Biochemist: The target is a PIN domain-containing protein from Actinomycetes.

Target sequence: MILLDSNALLWLVTGGSRLGPMARHALGGPGVPAYFSPVSVVELTIKKMLGKLDLMGPVSDAAGAAGLRELPLNGSQAEGIVSFPSLVRHDPFDRMLLAQARIEGMRLLTSDRVLLSAEPELTIDARA

Starting binder: MTEKEFKKKLKKFLKEIGLEDLVDELEKSPNDISSGGAVLFKAAIKNNGTISTKIFYKMIKRIQ

Here is the predicted structure of the unmutated complex.
């Protein structure tokens, strides 16, 4: 099971051309559900409100149209960021996504080199 | 809107629902998307116990 980070989600819903061939293969596998998080919906929605992102319509509608399932965020998932002390100065959205993926037994699809290096067993390179 | 305007509207919303400790946290934080988003997540958990797209969209409407 795969959870997309915010950038990978954006890449997928805008055509997917920036996703690498191995990432596309991983997302296209039968019986491998792919998920998006309210964390990414909020991050991308705030970027739209600030004029920093040009995406038509609700982010969640685009994610659903791409075949993704929603993975709700709960308090225990959010508290799981304490399990990544080397990432304490990293973006809180990415830290929450990584914690969410770990608690749910998923891998995080990301292009973030810091996350890929820090947690190679929990992450999949979105460009690979 | 600007990041300062977003922070101001978020602060007004937090006061409206009685989350004064989060107002203090927001005032100490940088004016950026990540800091505002983190406070919004904490507010959603305190107010609803969980966070879903539906809950987040309701909150965003009240902030706009």
């Amino acid at each position: 099971m795969i959870l997309l980070d915010s950038n990978a989600l954006l890449w997928l819903v805008t055509g997917g051309s920036r996703l690498g061939p191995m990432a596309r293969h991983a997302l296209g596998g039968p019986g491998v559900p792919a998920y998006f998080s309210p964390v990414s919906v909020v991050e991308l929605t705030i970027k739209k409100m600030l004029g920093k992102l040009d995406l038509m319509g609700p982010v969640s509608d685009a994610a659903g149209a791409a075949g993704l399932r929603e993975l709700p965020l709960n308090g225990s998932q959010a508290e799981g960021i304490v399990s990544f002390p080397s990432l304490v100065r990293h973006d809180p959205f990415d830290r929450m996504l990584l914690a969410q993926a770990r608690i749910e037994g998923m891998r995080l699809l990301t292009s973030d080199r810091v996350l890929l290096s820090a947690e190679p067993e929990l992450t999949i390179d979105a460009r690979a | 809107m600007t990041e300062k305007e977003f922070k101001k509207k978020l602060k007004k919303f937090l006061k409206e629902i009685g989350l004064e400790d989060l107002v203090d946290e927001l005032e100490k934080s940088p004016n950026d998307i990540s800091s505002g988003g983190a406070v919004l997540f904490k507010a959603a958990i305190k107010n609803n116990g969980t966070i879903s797209t539906k809950i987040f969209y309701k909150m965003i409407k009240r902030i706009q």

Structural biologist: All the structures and binding effects we discuss are computed, not measured.

Biochemist: What happens with Ala38Ile and Phe56Asp in the binder?

Structural biologist: That mutant is predicted to diminish binding sharply. In the starting binder, Ala38 in helix 3 rests against the target's Pro92, and Phe56 in helix 4 against its Val42. The mutant cannot be placed reliably, so its contacts are unknown. A charge beside valine is plausibly costly, but isoleucine could also crowd the proline.

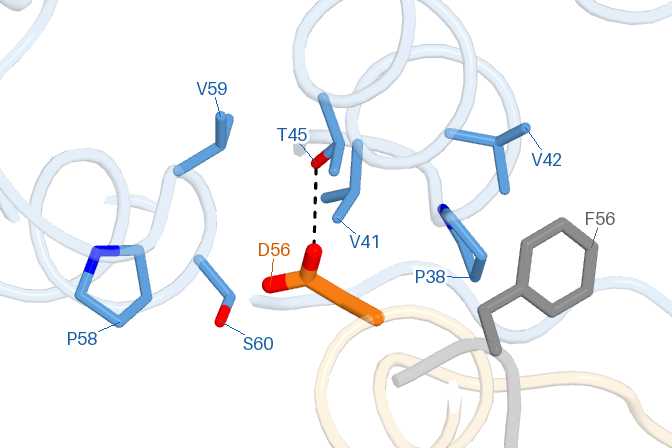
Binder replacement Phe56Asp, with the old side chain gray, the new one orange, and target residues including Val41, Val42 and Thr45 blue. Here and below, any dashes link polar atoms that lie close in one sampled model; the discussion ignores those that don't recur across predictions.

Biochemist: And Ala38Ile paired with Tyr57Trp?

Structural biologist: This is also predicted to diminish binding relative to the start. Tyr57, in helix 4, lies against target Val41, Pro58 and Ser60 and hydrogen-bonds to the backbone of Val59 and Ser60. Tryptophan is bulkier and lacks the hydroxyl, but with no trustworthy model of the complex, I can't assign blame.

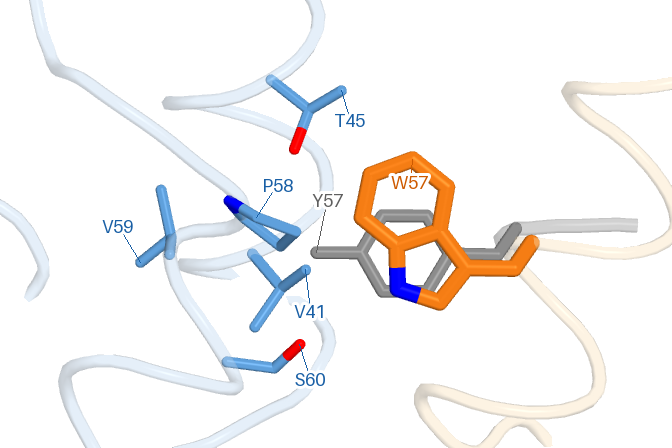
Binder replacement Tyr57Trp beside target Val41, Pro58, Val59 and Ser60.

Biochemist: How about Ile33Val, Leu40Pro and Phe56Asp together?

Structural biologist: They are expected to diminish binding greatly, so the start remains the current lead. In helix 3, Ile33 meets target Ile46, Lys47 and Leu50, while Leu40 only grazes Val42. The mutant's placement is uncertain. Proline may disrupt the helix, and aspartate again removes an aromatic ring from a hydrophobic contact.

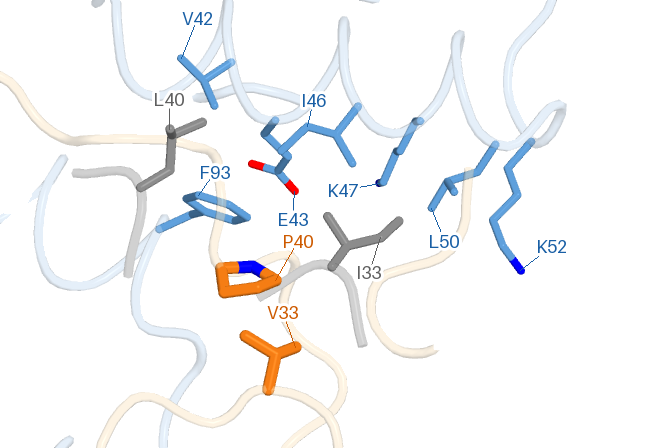
Binder replacements Ile33Val and Leu40Pro, laid onto the earlier pose, near target Val42, Ile46, Lys47 and Leu50.

Biochemist: What do Ser34Ala and Ile51Leu do?

Structural biologist: They are predicted to boost binding greatly, and this mutant becomes the current lead. Ala34, in helix 3, stays against target Pro92 but gives up serine's hydrogen bond to Asp91. Loop residue 51 keeps its backbone hydrogen bond and packing with target Leu73, and as leucine also reaches Pro38. Nearby, binder Ile45 gains target Asn74 and Gly75. Leucine's shape may seat the loop better, though the replacements aren't separated.

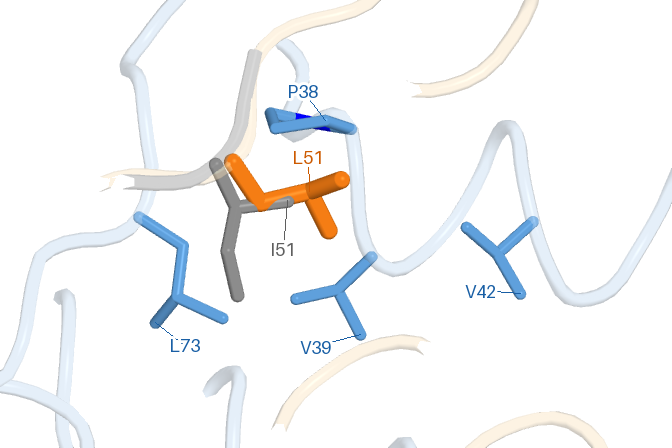
Binder replacement Ile51Leu among target Pro38, Val39, Val42 and Leu73.

Biochemist: On that background, what about Phe41Ile and Ser52Thr?

Structural biologist: The prediction is a boost in binding, so both join the current lead. In helix 3, Ile41 retains the ring's contacts with target Val39, Val42, Phe93 and Met96, though not Leu73. In the loop, Ser52 only skims target Pro38 and Glu70, whereas Thr52 settles against Pro72. Either threonine's added methyl or a more compact fit at 41 could help.

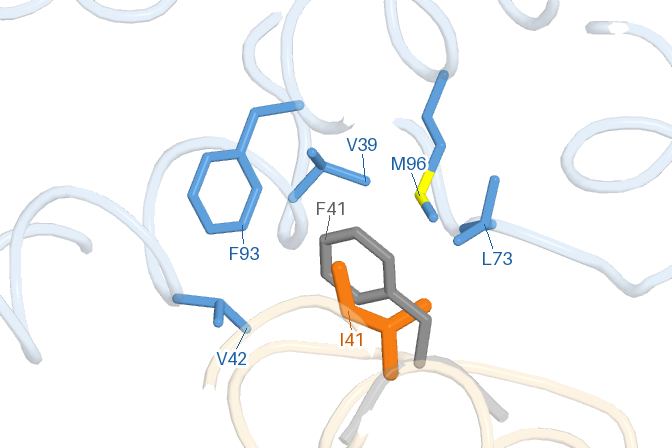
Binder replacement Phe41Ile facing target Val39, Val42, Leu73, Phe93 and Met96.

Biochemist: And Ile45Ser with Thr52Ala?

Structural biologist: Predicted binding diminishes steeply. Ile45, in helix 3, covers target Leu73, Asn74 and Gly75, while serine merely brushes Gly75, Ala78 and Glu79. The binder shifts, with Ala52 meeting target Leu73 and Asn74 instead of Pro72, and binder Phe6 losing target Met49 and Leu50. Shrinking both side chains may remove support that holds the binder in position.

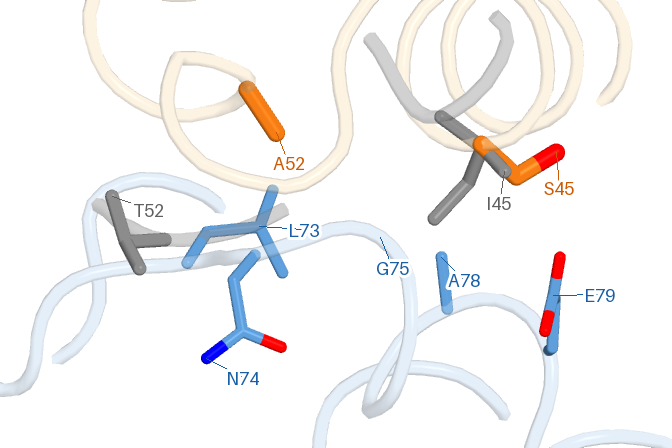
Binder replacements Ile45Ser and Thr52Ala, with the old binder laid onto the new pose, near target Leu73, Asn74 and Gly75.

Biochemist: What comes of Thr2Phe and Ala34Tyr?

Structural biologist: The pair is predicted to diminish binding. Loop residue 2 hardly reaches target Leu50 in either form. Tyr34 extends beyond target Pro92 to Asp91 and Phe93, but binder Phe6 loses target Leu50, and binder Ile45 loses target Gly75. Perhaps the large ring makes its local contacts at the expense of the overall fit.

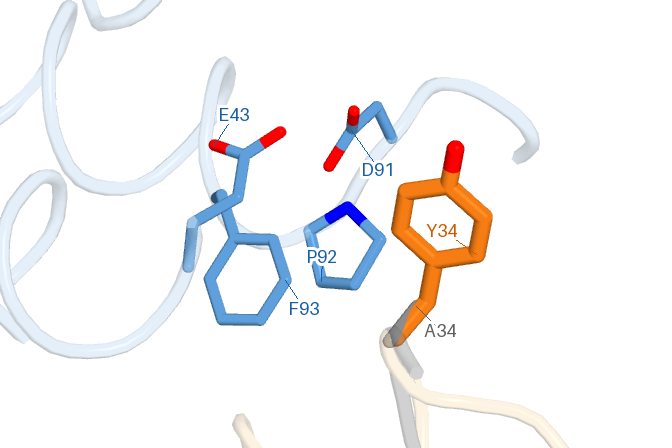
Binder replacement Ala34Tyr beside target Asp91, Pro92 and Phe93.

Biochemist: How do Ile41Gln and Gln64Arg fare?

Structural biologist: Predicted binding is about unchanged, and the current lead stays. Gln41 keeps target Val39 and gains Leu73, but loses Val42, Phe93 and Met96. At the binder's C-terminus, Arg64 leans on target Met49, which glutamine only grazed. Binder Ile33 and Ala34 also pick up target Phe93, so gains may offset losses.

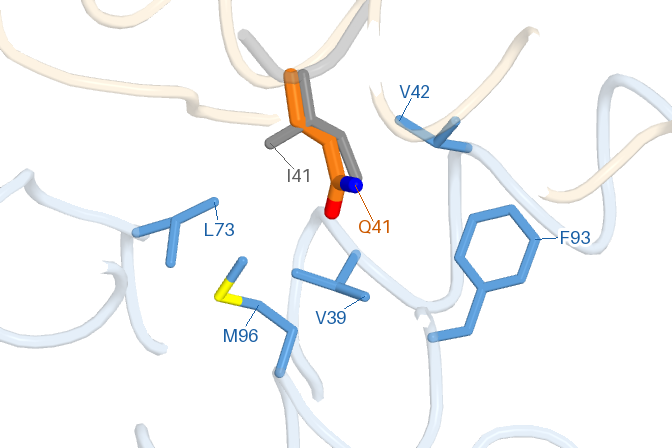
Binder replacement Ile41Gln near target Val39, Val42, Leu73 and Phe93.

Biochemist: What about Phe6Trp and Leu51Phe?

Structural biologist: They are expected to diminish binding. In helix 1, Trp6 holds target Ile46 and Met49 but loses Leu50. Phe51 keeps its backbone bond to target Leu73 while exchanging Val39 for Val42. Binder Ile45 and Thr53 lose target Asn74 and Phe36, respectively, which suggests that the ring disturbs its neighbours.

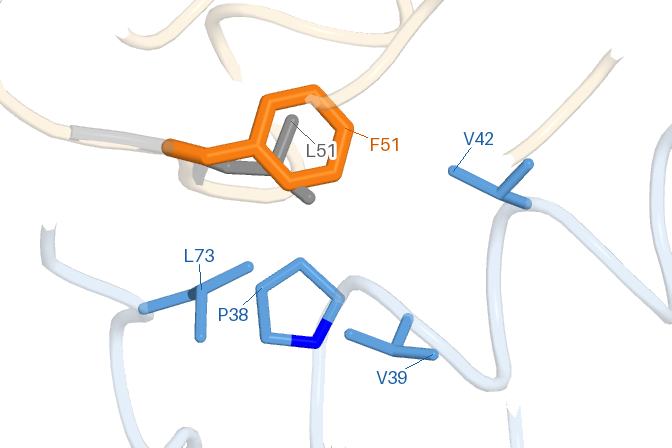
Binder replacement Leu51Phe among target Pro38, Val39, Val42 and Leu73.

Biochemist: And the combination of Met1Ile, Ile45Asn and Thr53Lys?

Structural biologist: It is predicted to diminish binding substantially. Residue 1 keeps its packing and backbone bond with target Met49. Asn45, however, barely reaches the target's Leu73 to Gly75 stretch that isoleucine covered. In helix 4, Lys53 retains a backbone hydrogen bond to target Glu70 but loses threonine's side-chain bond to it, along with contacts to Pro38 and Val41. Either of those two sites could account for the drop.

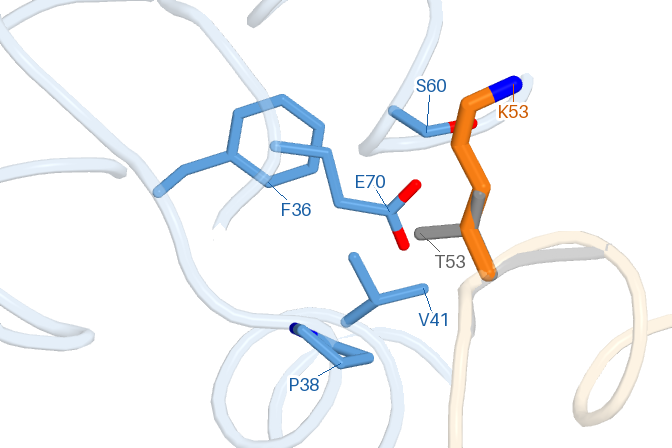
Binder replacement Thr53Lys near target Phe36, Pro38, Val41, Ser60 and Glu70.

Biochemist: What follows from Gly37Phe, Thr53Ser and Tyr57Asp?

Structural biologist: Computed binding diminishes markedly. Phe37, in helix 3, meets target Val42, Glu43, Ile46 and Phe93, where glycine made little contact. Ser53 preserves the hydrogen bonds to target Glu70 but nestles only against Val41, and Asp57 has no stable contact in place of tyrosine's packing and hydrogen bonds. Helix 4 may lose its grip, or the new ring may act as a wedge.

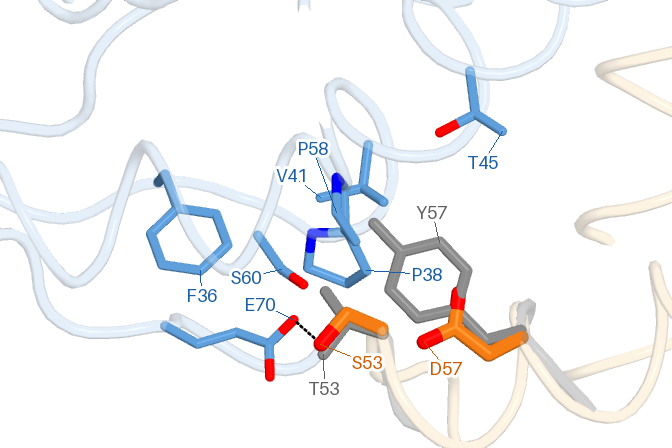
Binder replacements Thr53Ser and Tyr57Asp near target Val41, Pro58, Ser60 and Glu70.

Biochemist: How about Ile45Tyr with Leu51Phe?

Structural biologist: This mutant is predicted to diminish binding greatly. Tyr45 gains a hydrogen bond to the backbone of target Gly75 but leaves Leu73, and Phe51 again trades target Val39 for Val42. Binder Ile41 loses target Val42, and binder Thr50 loses its bond to the target's Leu73 backbone. Two added rings probably crowd this region.

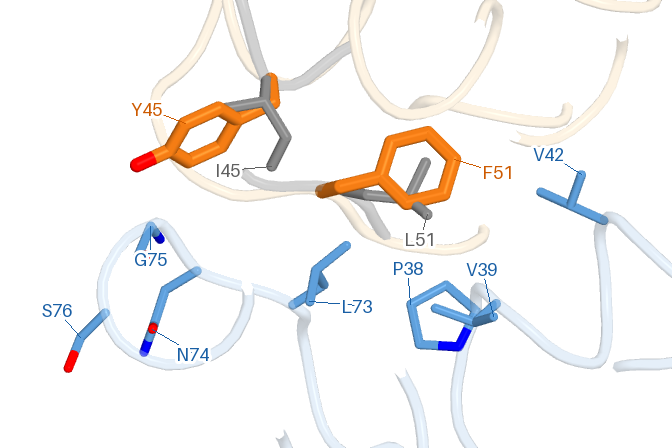
Binder replacements Leu51Phe and Ile45Tyr around target Pro38, Val42, Leu73 and Gly75.

Biochemist: And Val39Thr with Leu51Phe?

Structural biologist: Binding is expected to diminish. Binder residue 39, in helix 3, makes no lasting target contact in either form. Phe51 makes the same exchange as before, and binder Ile45 and Thr53 again lose target Asn74 and Phe36. That points toward phenylalanine, although threonine could affect the binder's own helix.

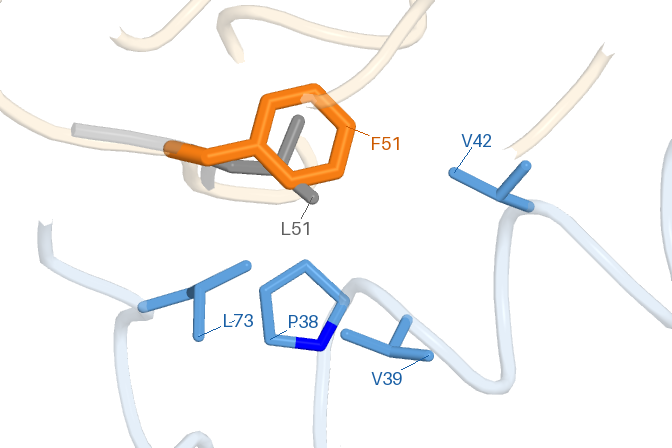
Binder replacement Leu51Phe beside target Pro38, Val39, Val42 and Leu73.

Biochemist: What do Glu25Ala, Ala34Ser and Tyr57Lys give?

Structural biologist: Together they are predicted to boost binding, and all three enter the current lead. Residue 25, in helix 2, has no stable target contact before or after. Ser34 restores the hydrogen bond to target Asp91 and touches Phe93 as well as Pro92. Lys57 gives up tyrosine's packing and bonds to the target backbone, but still hydrogen-bonds to Ser60. The restored serine may help, as may a more positive binder near the target's acidic groups, but neither is isolated.

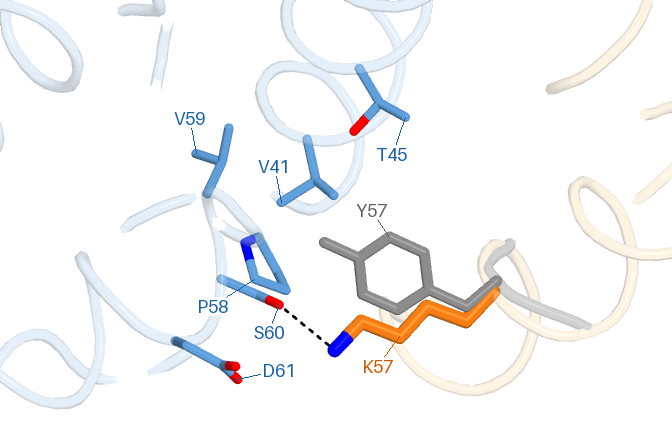
Binder replacement Tyr57Lys near target Val41, Pro58, Ser60 and Asp61.

Biochemist: From there, what about Ile45Val and Ile60Trp?

Structural biologist: They leave predicted binding essentially level, and neither is kept. Val45 holds target Leu73 but loses Gly75. In helix 4, Trp60 adds target Thr45 and Ile46 to the existing Met49 contact, while binder Met1 loses its backbone bond to that methionine. These changes may cancel, or each may matter little.

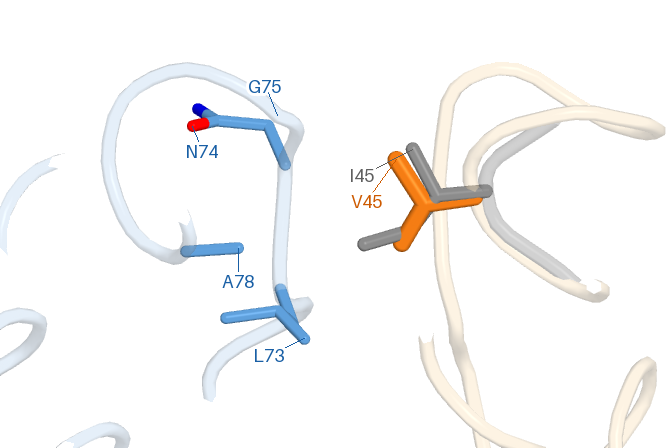
Binder replacement Ile45Val beside target Leu73, Asn74, Gly75 and Ala78.

Biochemist: How does Ile33Val do alongside Leu51Phe?

Structural biologist: Modelled binding diminishes severely. Val33 keeps target Ile46, Lys47 and Phe93 but no longer reaches Leu50, which binder Glu3 now touches. Phe51 adds target Val42 to Pro38 and Leu73. Isoleucine's extra carbon may be useful, though its loss is entangled with the effect of the ring.

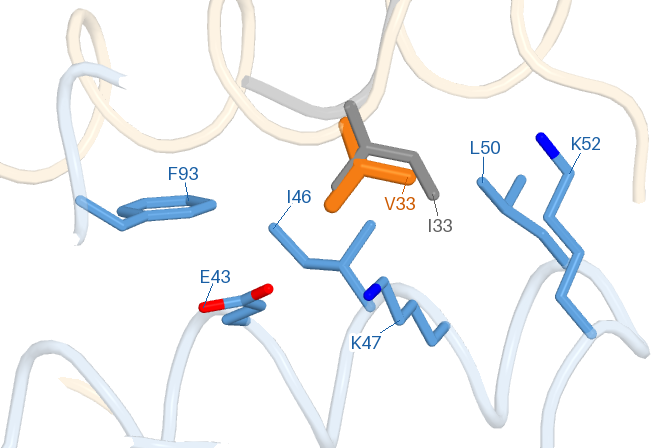
Binder replacement Ile33Val facing target Ile46, Lys47, Leu50 and Phe93.

Biochemist: And Ala38Val with Phe56Tyr?

Structural biologist: These are predicted to diminish binding. Val38 reaches target Met96 as well as Pro92, while binder Ile33 loses target Phe93. Tyr56 meets target Val41, Val42 and Thr45, just as phenylalanine does. The contacts don't clearly explain the result; crowding at 38 or a poorly accommodated hydroxyl at 56 are possibilities.

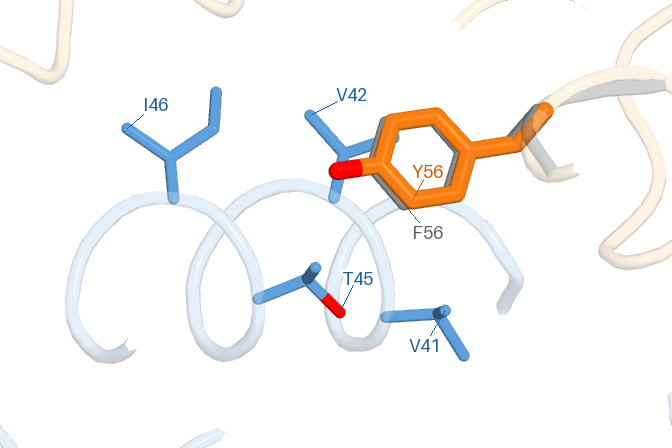
Binder replacement Phe56Tyr near target Val41, Val42, Thr45 and Ile46.

Biochemist: What about Ile45Leu and Leu51Phe?

Structural biologist: The prediction is diminished binding, so the current lead stands. Leu45 stays on target Leu73 but swaps Gly75 for Asn74, and Phe51 again adds target Val42. Every mutant carrying that phenylalanine fares worse, which suggests it is too bulky here, although it never appears alone.

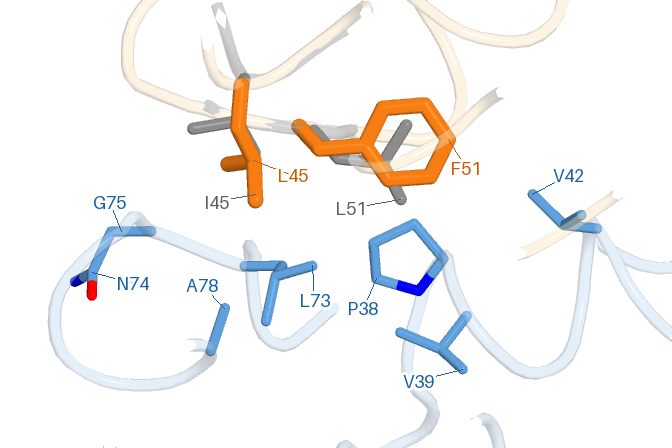
Binder replacements Leu51Phe and Ile45Leu around target Pro38, Val42, Leu73 and Asn74.

Biochemist: Which design is best overall?

Structural biologist: The one carrying Glu25Ala, Phe41Ile, Ile51Leu, Ser52Thr and Tyr57Lys, with position 34 back at serine. Together these are predicted to boost binding greatly over the start, and the interface is modelled with confidence.

Its sequence: MTEKEFKKKLKKFLKEIGLEDLVDALEKSPNDISSGGAVLIKAAIKNNGTLTTKIFKKMIKRIQ

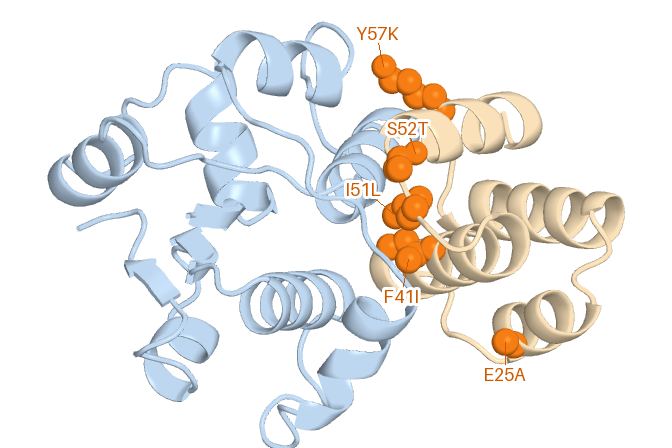
The whole final complex, with the target pale blue, the binder pale orange, and side chains that differ from the start as orange spheres.

Biochemist: So what does this target want from a binder?

Structural biologist: The predictions favor well-fitted hydrophobic side chains, with the caveat that every mutant combines replacements. Binder Phe6, Ile33, Phe56 and Ile60 line the target helix running through Val41 to Leu50. Binder Ile41 covers target Val39, Val42, Phe93 and Met96, although glutamine there is tolerated alongside binder Arg64. Around target Pro72 and Leu73, the preferred binder residues are leucine at 51, threonine at 52, and isoleucine or perhaps valine at 45.

Hydrogen bonds frame that surface. Binder Met1 and Leu51 pair backbones with target Met49 and Leu73, while binder Ser34, Thr53 and Lys57 bond to target Asp91, Glu70 and Ser60, respectively. Binder Glu3 adds a salt bridge to target Lys52.

In the binder, the predictions argue against aromatic rings at 34, 45 and 51, small polar residues at 45, branched residues in place of Ala38, shortening Ile33, replacing Thr53, aspartate at 56 or 57, and proline within helix 3. A larger side chain often touches more of this target without improving predicted binding.